Side-chain preferences of a nanobody against an alpha-glucosidase C-terminal domain

The surface covered by the binder was a stretch of beta strands and adjoining loops, in which exposed aromatic and aliphatic side chains lay beside a few polar ones. It belonged to an alpha-glucosidase C-terminal domain-containing protein from Membranihabitans marinus, and the binder was a 118-residue nanobody. All structures were modeled, and the effects on binding are computed estimates that have not been tested experimentally.

Target sequence: MQSGSVEVLHVNPDKNLFFFRRFAEEDPGEILVLLNFSNSEQAFEFELARAGRYHAVLTDEDWDLEEGSYSSTIPGSTARVLKRIGE

Starting nanobody: EVQLQESGGGLVQAGGSLRLSCAASGSTFRNADVGWYRQAPGKQREVVAVIINYRFIRYVDSVKGRFTISRDNAKNTVYLQMNSLKPEDTAVYYCNVDLNGDGYDEEWGKGTLVTVSS

Predicted structure:
């Protein structure tokens, strides 16, 4: 599987956040990339279009996420990469 | 198919400079996103600098003004110029061309060790 298309999900310059997704043609897989470039923990909210089971690649854990508004926090200087693996 | 090799690390005194390279071999290097990460012993991997969609350049606040990410398409290489190095920059530095998830779960290499002594 090769790189897919990119869609920007969220940009917040005041918090130095940059979120986007990559998705593959003809495959249900997609990858969410959440980047916090600030030095502090930041709260965020964005719209998640596809519910499912996501594998957090950098921490090797699975998350079950629902469609709709998703809000949480992200530590400073942190990248989170979530690969959709089912559902 | 792209194979990545990080290089340019070493021991340097505080205030010094190093230039890290990440050379892509095999296939043409056309990935839209490239990034550098680092991991100090006992700590989680930290984003350092990225180029997203060929044009959006971002730096973590702790390195802004000191580090510069760039890419050279003719050489299929991504660089990280590190100036005014501090002991807290000591880490293994990693390159990733698709920000660790665009179909290449094992794209992380061995990295290159940067040690900054006072």
């Amino acid at each position: 599987m090769q790189s897919g298309s990119v869609e920007v999900l969220h940009v917040n310059p005041d918090k130095n956040l940059f979120f986007f997704r990559r998705f593959a043609e003809e495959d249900p897989g997609e990858i969410l990339v959440l980047l916090n470039f600030s030095n502090s923990e930041q709260a965020f909210e964005f719209e998640l279009a596809r519910a499912g089971r996501y594998h957090a690649v950098l921490t090797d854990e699975d998350w079950d996420l629902e469609e709709g508004s998703y809000s949480s926090t992200i530590p400073g200087s942190t990248a989170r990469v979530l690969k959709r693996i089912g559902e | 198919e792209v194979q990545l090799q990080e290089s340019g690390g070493g021991l340097v005194q505080a205030g010094g400079s190093l230039r890290l390279s990440c050379a892509a071999s095999g296939s043409t290097f056309r990935n839209a996103d490239v990034g550098w990460y680092r991991q100090a012993p006992g700590k989680q991997r930290e984003v350092v600098a990225v180029i997203i969609n060929y044009r959006f350049i971002r730096y973590v606040d702790s390195v802004k003004g000191r580090f510069t990410i760039s890419r050279d398409n003719a050489k299929n290489t991504v660089y990280l110029q590190m100036n005014s190095l501090k002991p807290e920059d000591t880490a293994v530095y990693y390159c990733n061309v698709d920000l660790n998830g665009d179909g290449y779960d094992e794209e992380w290499g061995k990295g290159t060790l940067v040690t900054v002594s006072s």

Residues were numbered sequentially along each chain, without an antibody numbering scheme, and belong to the binder unless marked as the target's. Initially, D33 in CDR1 formed a salt bridge with target R22, while CDR2 lay against target F18, F20 and F37. Framework residues E46, V47, V60 and D61 together engaged target N16, F37 and S77, and W108 rested on target L58. Each candidate was compared with the parent sequence, meaning the best design up to that point.

In the presence of R58G, predicted binding appeared enhanced. The CDR2 arginine had lain against target F18 and F37, whereas glycine only grazed the latter. The binder shifted, bringing F56 onto target F20 and taking I52 off target F18. Removing a long, charged side chain may have let the loop settle better on this aromatic patch. The mutation entered the parent sequence.

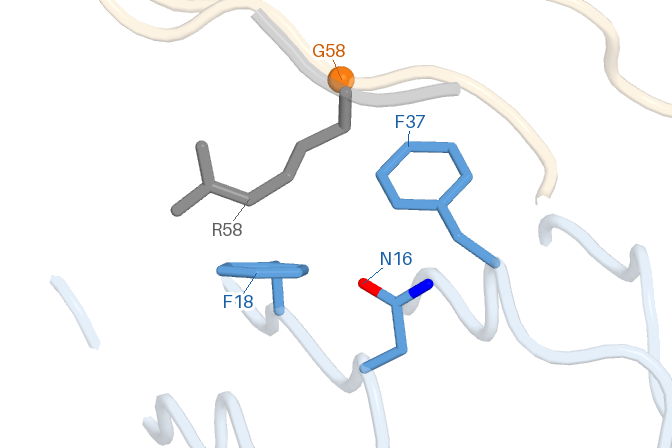
R58G beside target N16, F18 and F37, with the old side chain in gray, the new one in orange and target residues in blue. These views use one predicted model apiece and draw its polar contacts as dashes; the text goes by what most predictions agree on, which may be fewer bonds.

D33S+G101Y+G103L left the nanobody a far weaker predicted binder, and was discarded. D33 had been paired with target R22, while in CDR3, G101 had no stable contact and G103 brushed target K83. The candidate could not be placed reliably on the target. Loss of the salt bridge and bulk in place of flexible glycines were both plausible causes, but could not be separated.

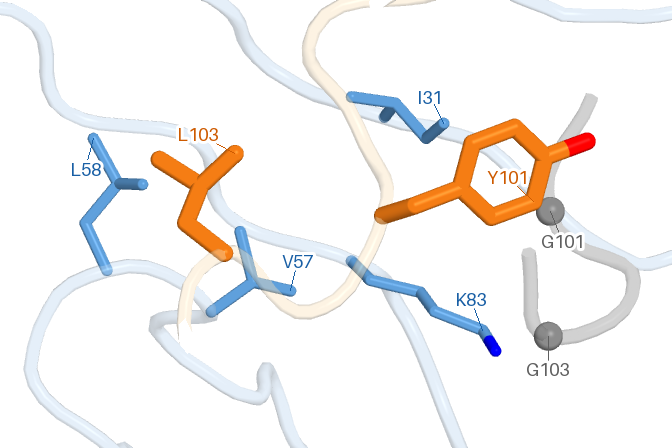
G101Y and G103L, laid onto the parent's pose, near target I31, V57, L58 and K83.

For N100G, the computed consequence for complex formation was essentially nil. The CDR3 asparagine had lacked a stable partner, and the glycine backbone hydrogen-bonded to target R22. However, the binder moved, and V47, F56 and W108 came off target F37, F20 and L58, respectively, perhaps canceling any benefit. The parent sequence was retained.

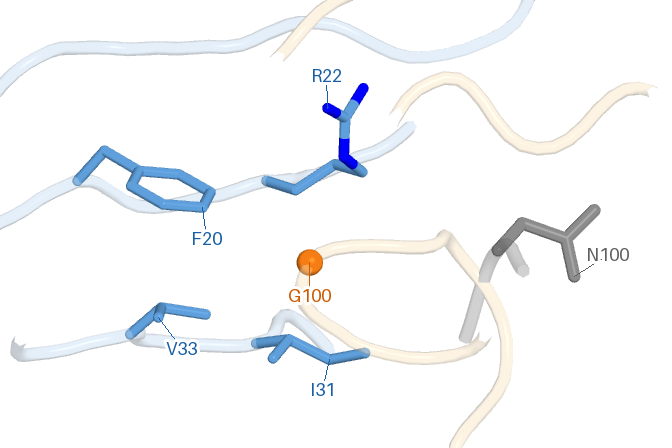
N100G near target F20, R22, I31 and V33, with the parent laid onto the candidate's pose.

With E106F, modeled binding appeared greatly enhanced. This CDR3 position exchanged a glutamate lying on target V57 for a phenylalanine lying on target L58, and an uncharged ring presumably suited these aliphatic residues better than a carboxylate. As the binder repositioned, framework Y37 also reached target L58, V50 met target L35 and N53 met target R22, although V47 left target F37. The mutation was carried forward.

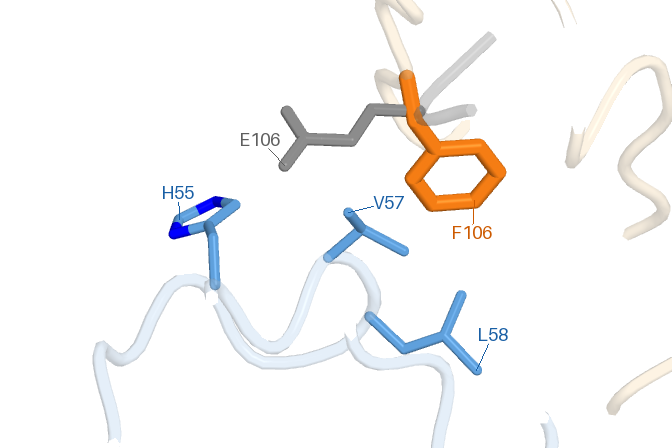
E106F beside target H55, V57 and L58.

N53S left an equally good binder by prediction, and was not adopted. The CDR2 asparagine had rested on target V6 and R22, which the shorter serine hardly reached. V47 regained target F37, while W108 lost a hydrogen bond to the backbone of target L58. The asparagine's contacts therefore seemed dispensable.

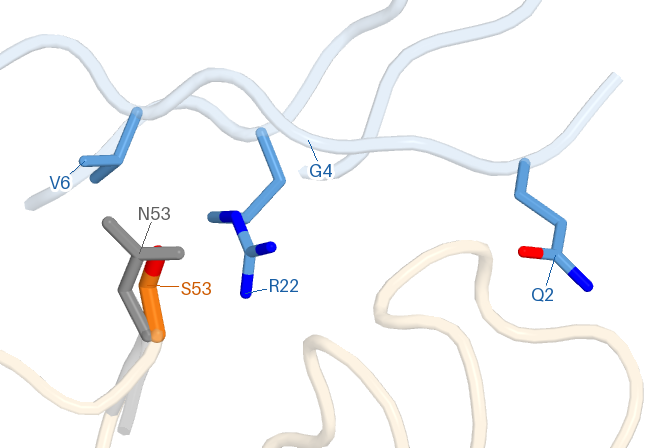
N53S near target Q2, G4, V6 and R22.

The predicted consequence of F106Y was no appreciable difference, so phenylalanine stayed. In a shifted pose, the tyrosine lay on target V57 instead of target L58, Y104 hydrogen-bonded to target D27, and W108 lost its hydrogen bond to target L58. Since glutamate had also touched target V57, the aromatic character of residue 106 probably mattered more than which neighbor it met.

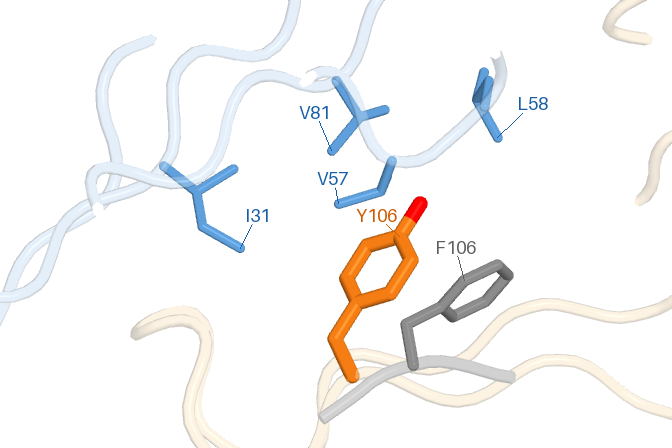
F106Y near target I31, V57, L58 and V81, with the parent laid onto the candidate's pose.

In the presence of N53M, computed binding appeared unaffected. Methionine preserved the asparagine's contacts with target V6 and R22, and R55 also reached target V6, but the W108 hydrogen bond was again lost. A longer, more hydrophobic side chain seemed to offer no advantage at this CDR2 site, and it was not kept.

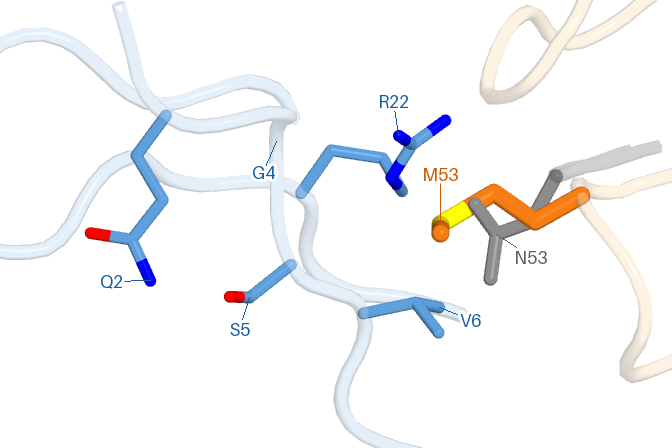
N53M near target Q2, G4, S5, V6 and R22.

Y104R left the nanobody about as good a predicted binder as its unchanged parent. The CDR3 tyrosine had no persistent contact, and arginine only skimmed target K83, whose like charge offered no pairing. W108 lost its hydrogen bond here too. The position appeared too peripheral to discriminate between these side chains.

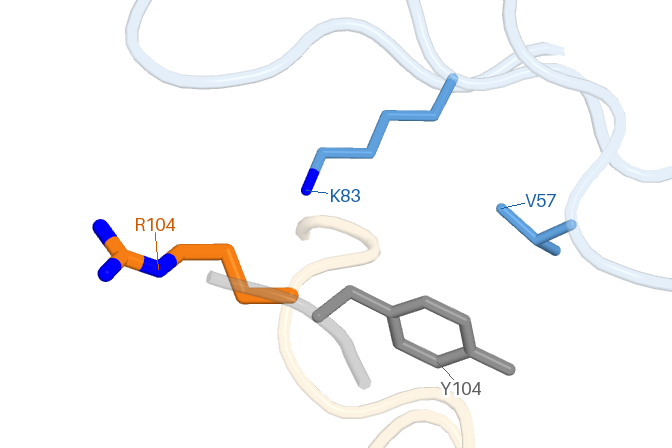
Y104R near target V57 and K83.

For F56Y+N100G+Y104I, the modeled effect on complex formation was negligible, and the set was not retained. In CDR2, F56 had spanned target F18, F20 and F37, whereas tyrosine kept only target F18. Glycine at 100 gave up the asparagine's contact with target R22, and residue 104 remained unengaged. New contacts, including I52 with target F18 and L99 with target V33, may have compensated.

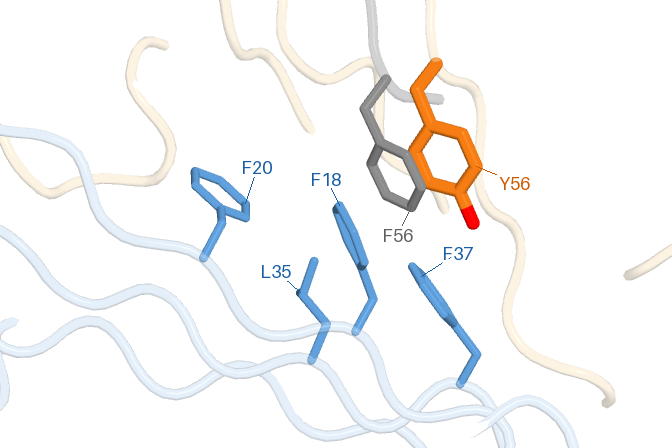
F56Y among target F18, F20, L35 and F37.

With N100Q, predicted binding appeared unchanged, and the parent sequence stood. Lengthening this CDR3 amide moved its contact from target R22 to target I31. Together with the glycine result, this suggested that no particular side-chain contact was required there.

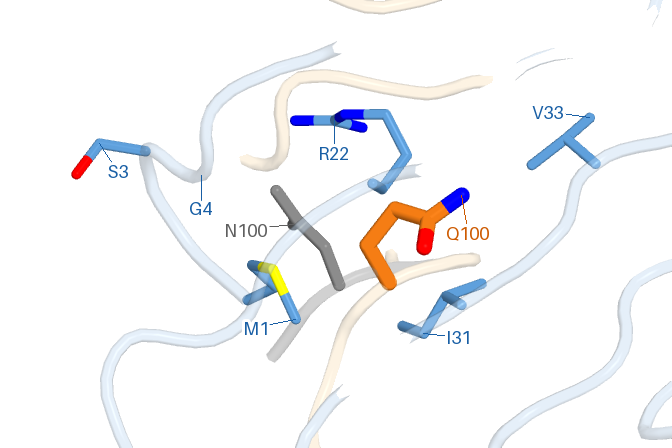
N100Q near target M1, S3, G4, R22, I31 and V33.

A32R left a binder of much the same expected strength, and was set aside. The CDR1 alanine had lightly touched target S3 and R22, while arginine found no lasting partner and N53 came off target R22. The long side chain was probably tolerated because it could avoid the interface.

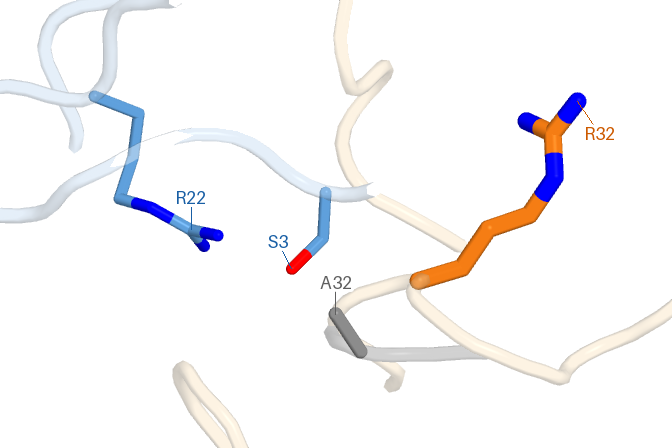
A32R near target S3 and R22.

The computed consequence of G58E was a large loss, so glycine remained. Glutamate made fuller contact with target F37 than glycine had, but F56 was dislodged from target F20 and F37, and V50 from target L35. Like the original arginine, a charged side chain at this CDR2 position seemed to obstruct better hydrophobic packing by its neighbors.

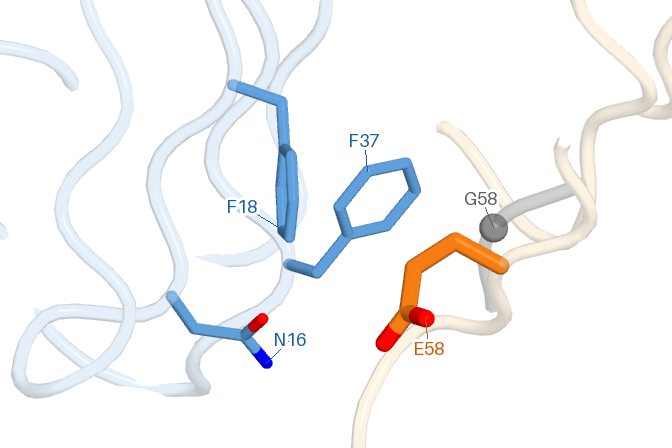
G58E beside target N16, F18 and F37.

In the presence of Y54N, modeled binding appeared unaltered, and the mutation was not taken up. The CDR2 tyrosine had lain against target M1 and Q2, whereas asparagine made no consistent contact. Packing against this probably mobile chain end seemed to contribute little.

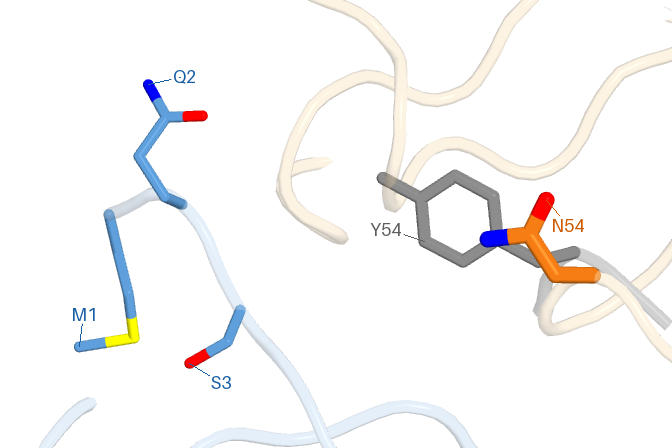
Y54N near target M1, Q2 and S3.

R55T+G103S+F106P left a weaker predicted binder, and was rejected. Residues 55 in CDR2 and 103 in CDR3 lost their faint contacts with target M1 and K83, respectively. Proline at 106 lay on target V57 instead of target L58, and W108 lost its hydrogen bond. Removal of the aromatic ring was a reasonable explanation, although its effect was not isolated.

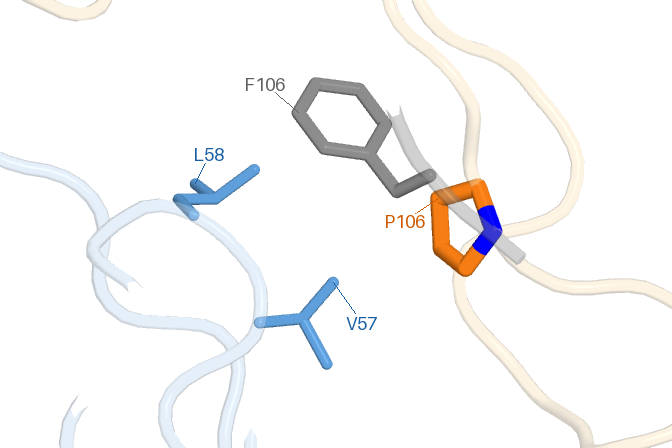
F106P beside target V57 and L58.

For D33E+V50S+N100S, the predicted consequence was a large loss, and none was kept. Glutamate preserved the salt bridge to target R22 and also touched target F20, but serine at 50 scarcely reached target L35 and F37, which the CDR2 valine had covered. Residue 100 disengaged, and the shifted pose took Y37 off target L58 and V47 off target A79. A small polar residue facing the hydrophobic patch may have been costly, though the longer acid could also have displaced the binder.

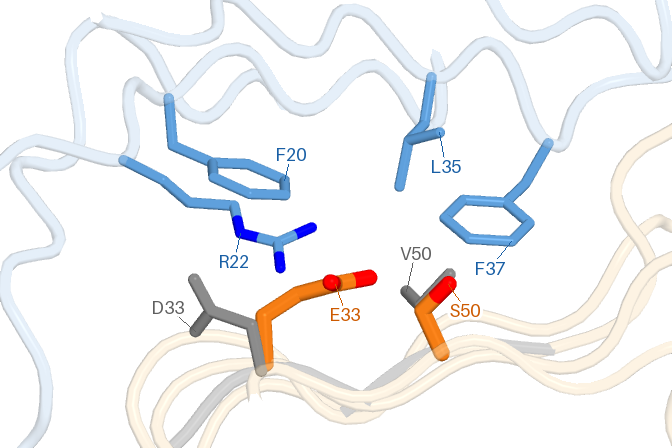
D33E and V50S near target F20, R22, L35 and F37, with the parent laid onto the candidate's pose.

With N53S+L99P+D102M, computed binding appeared enhanced, and all three entered the parent sequence. Serine again only brushed target V6 and R22, and proline gave up the leucine's contact with target V81. Further along CDR3, methionine replaced an unengaged aspartate and lay against target G4, F23 and D27. New hydrogen bonds joined the N31 backbone to target R22, and R55 to the backbone of target V6.

Because N53S alone had been neutral, the gain probably involved the CDR3 mutations. Methionine offered nonpolar packing where aspartate might have been repelled by target D27, and proline may have shaped the loop, but their contributions were not separated.

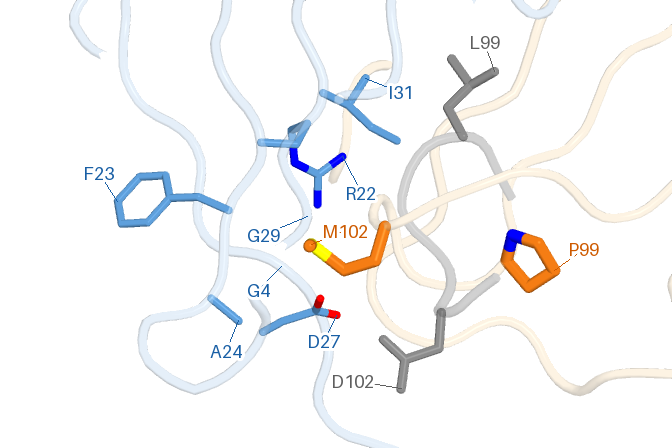
D102M and L99P near target G4, R22, F23, A24, D27, G29 and I31, with the parent laid onto the candidate's pose.

V34L left an equally good modeled binder, and valine was retained. Neither side chain at this CDR1 position contacted the target consistently. A hydrogen bond appeared between the M102 backbone and target K83, without evident benefit.

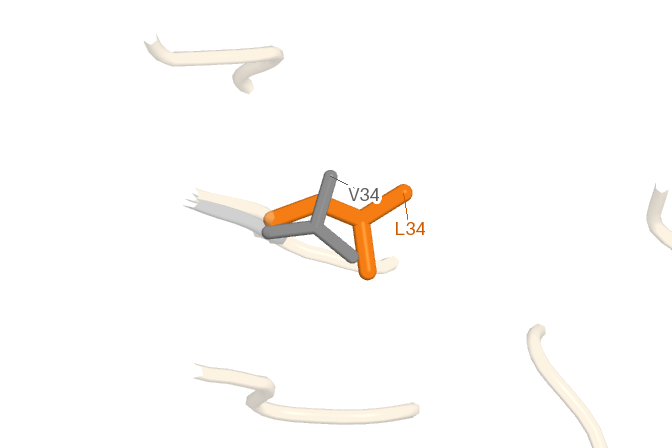
V34L, with no target residue close enough to be drawn.

The predicted consequence of S53P was a loss, so serine stayed. Serine had grazed target V6 and R22, and proline grazed only the latter. R55 reached target F20, but the N31 backbone lost its hydrogen bond to target R22. Since asparagine, serine and methionine had been interchangeable, proline's constraint on the CDR2 backbone was a likelier cause than its size.

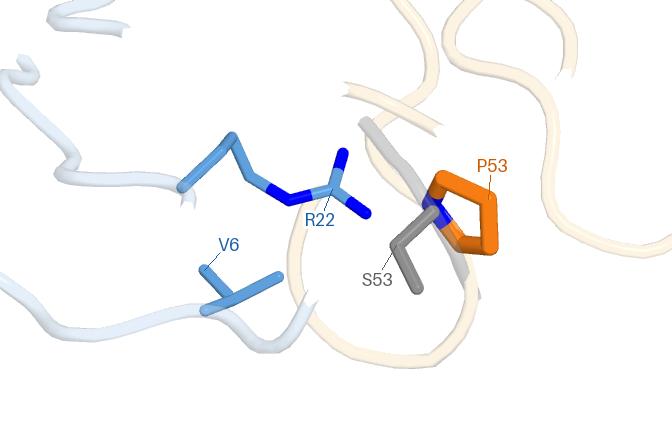
S53P near target V6 and R22.

In the presence of G101K, modeled binding appeared diminished, and the mutation was dropped. The CDR3 glycine had sat lightly against target R22 and I31, whereas lysine lay on target E26. Despite that opposite charge, backbone hydrogen bonding between N100 and target G4 was lost, as were the R55 bond to target V6 and the F56 contact with target L35. The loop may have needed glycine's small size or flexibility.

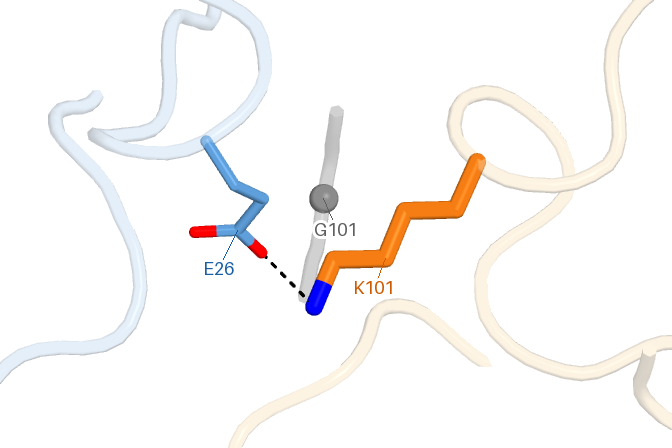
G101K near target E26, with the parent laid onto the candidate's pose.

The best design overall was N53S+R58G+L99P+D102M+E106F, which had a confidently modeled interface and far better predicted binding than the starting nanobody.

Final nanobody: EVQLQESGGGLVQAGGSLRLSCAASGSTFRNADVGWYRQAPGKQREVVAVIISYRFIGYVDSVKGRFTISRDNAKNTVYLQMNSLKPEDTAVYYCNVDPNGMGYDFEWGKGTLVTVSS

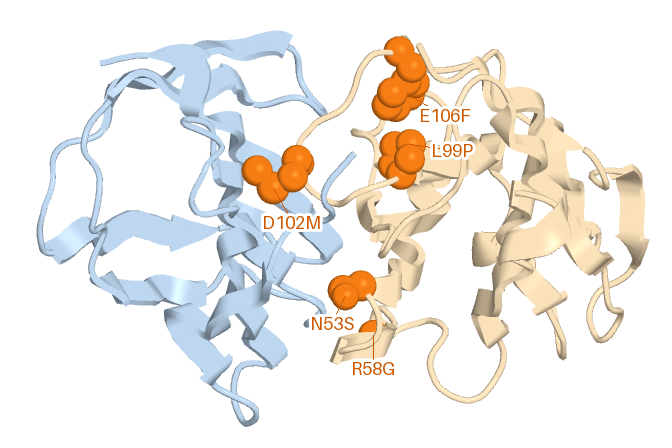
The final complex, with the target in pale blue, the binder in pale orange and side chains differing from the start as orange spheres.

Taken together, the predictions favored hydrophobic coverage of target F18, F20, L35 and F37, supplied by V50, I52 and F56, with glycine at 58 leaving them room. Near target V57 and L58, they favored an aromatic residue at 106, although its direct contact did not persist in the final model, where Y37 and W108 covered target L58. Methionine at 102, introduced together with proline at 99, extended the interface to target G4, F23 and D27. The salt bridge from D33 to target R22 and the framework contacts with target N16, F37 and S77 were present in both the starting and final designs, though never tested in isolation.

The predictions disfavored charged side chains at 58, glutamate at 106, proline at 53 and lysine in place of glycine at 101. Less certainly, they argued against replacing D33 or putting a small polar residue at 50. Positions 32, 34, 54, 100 and 104 tolerated the individual substitutions tried without benefiting. A new contact was favored only when it came without too great a cost to the surrounding packing and backbone hydrogen bonds.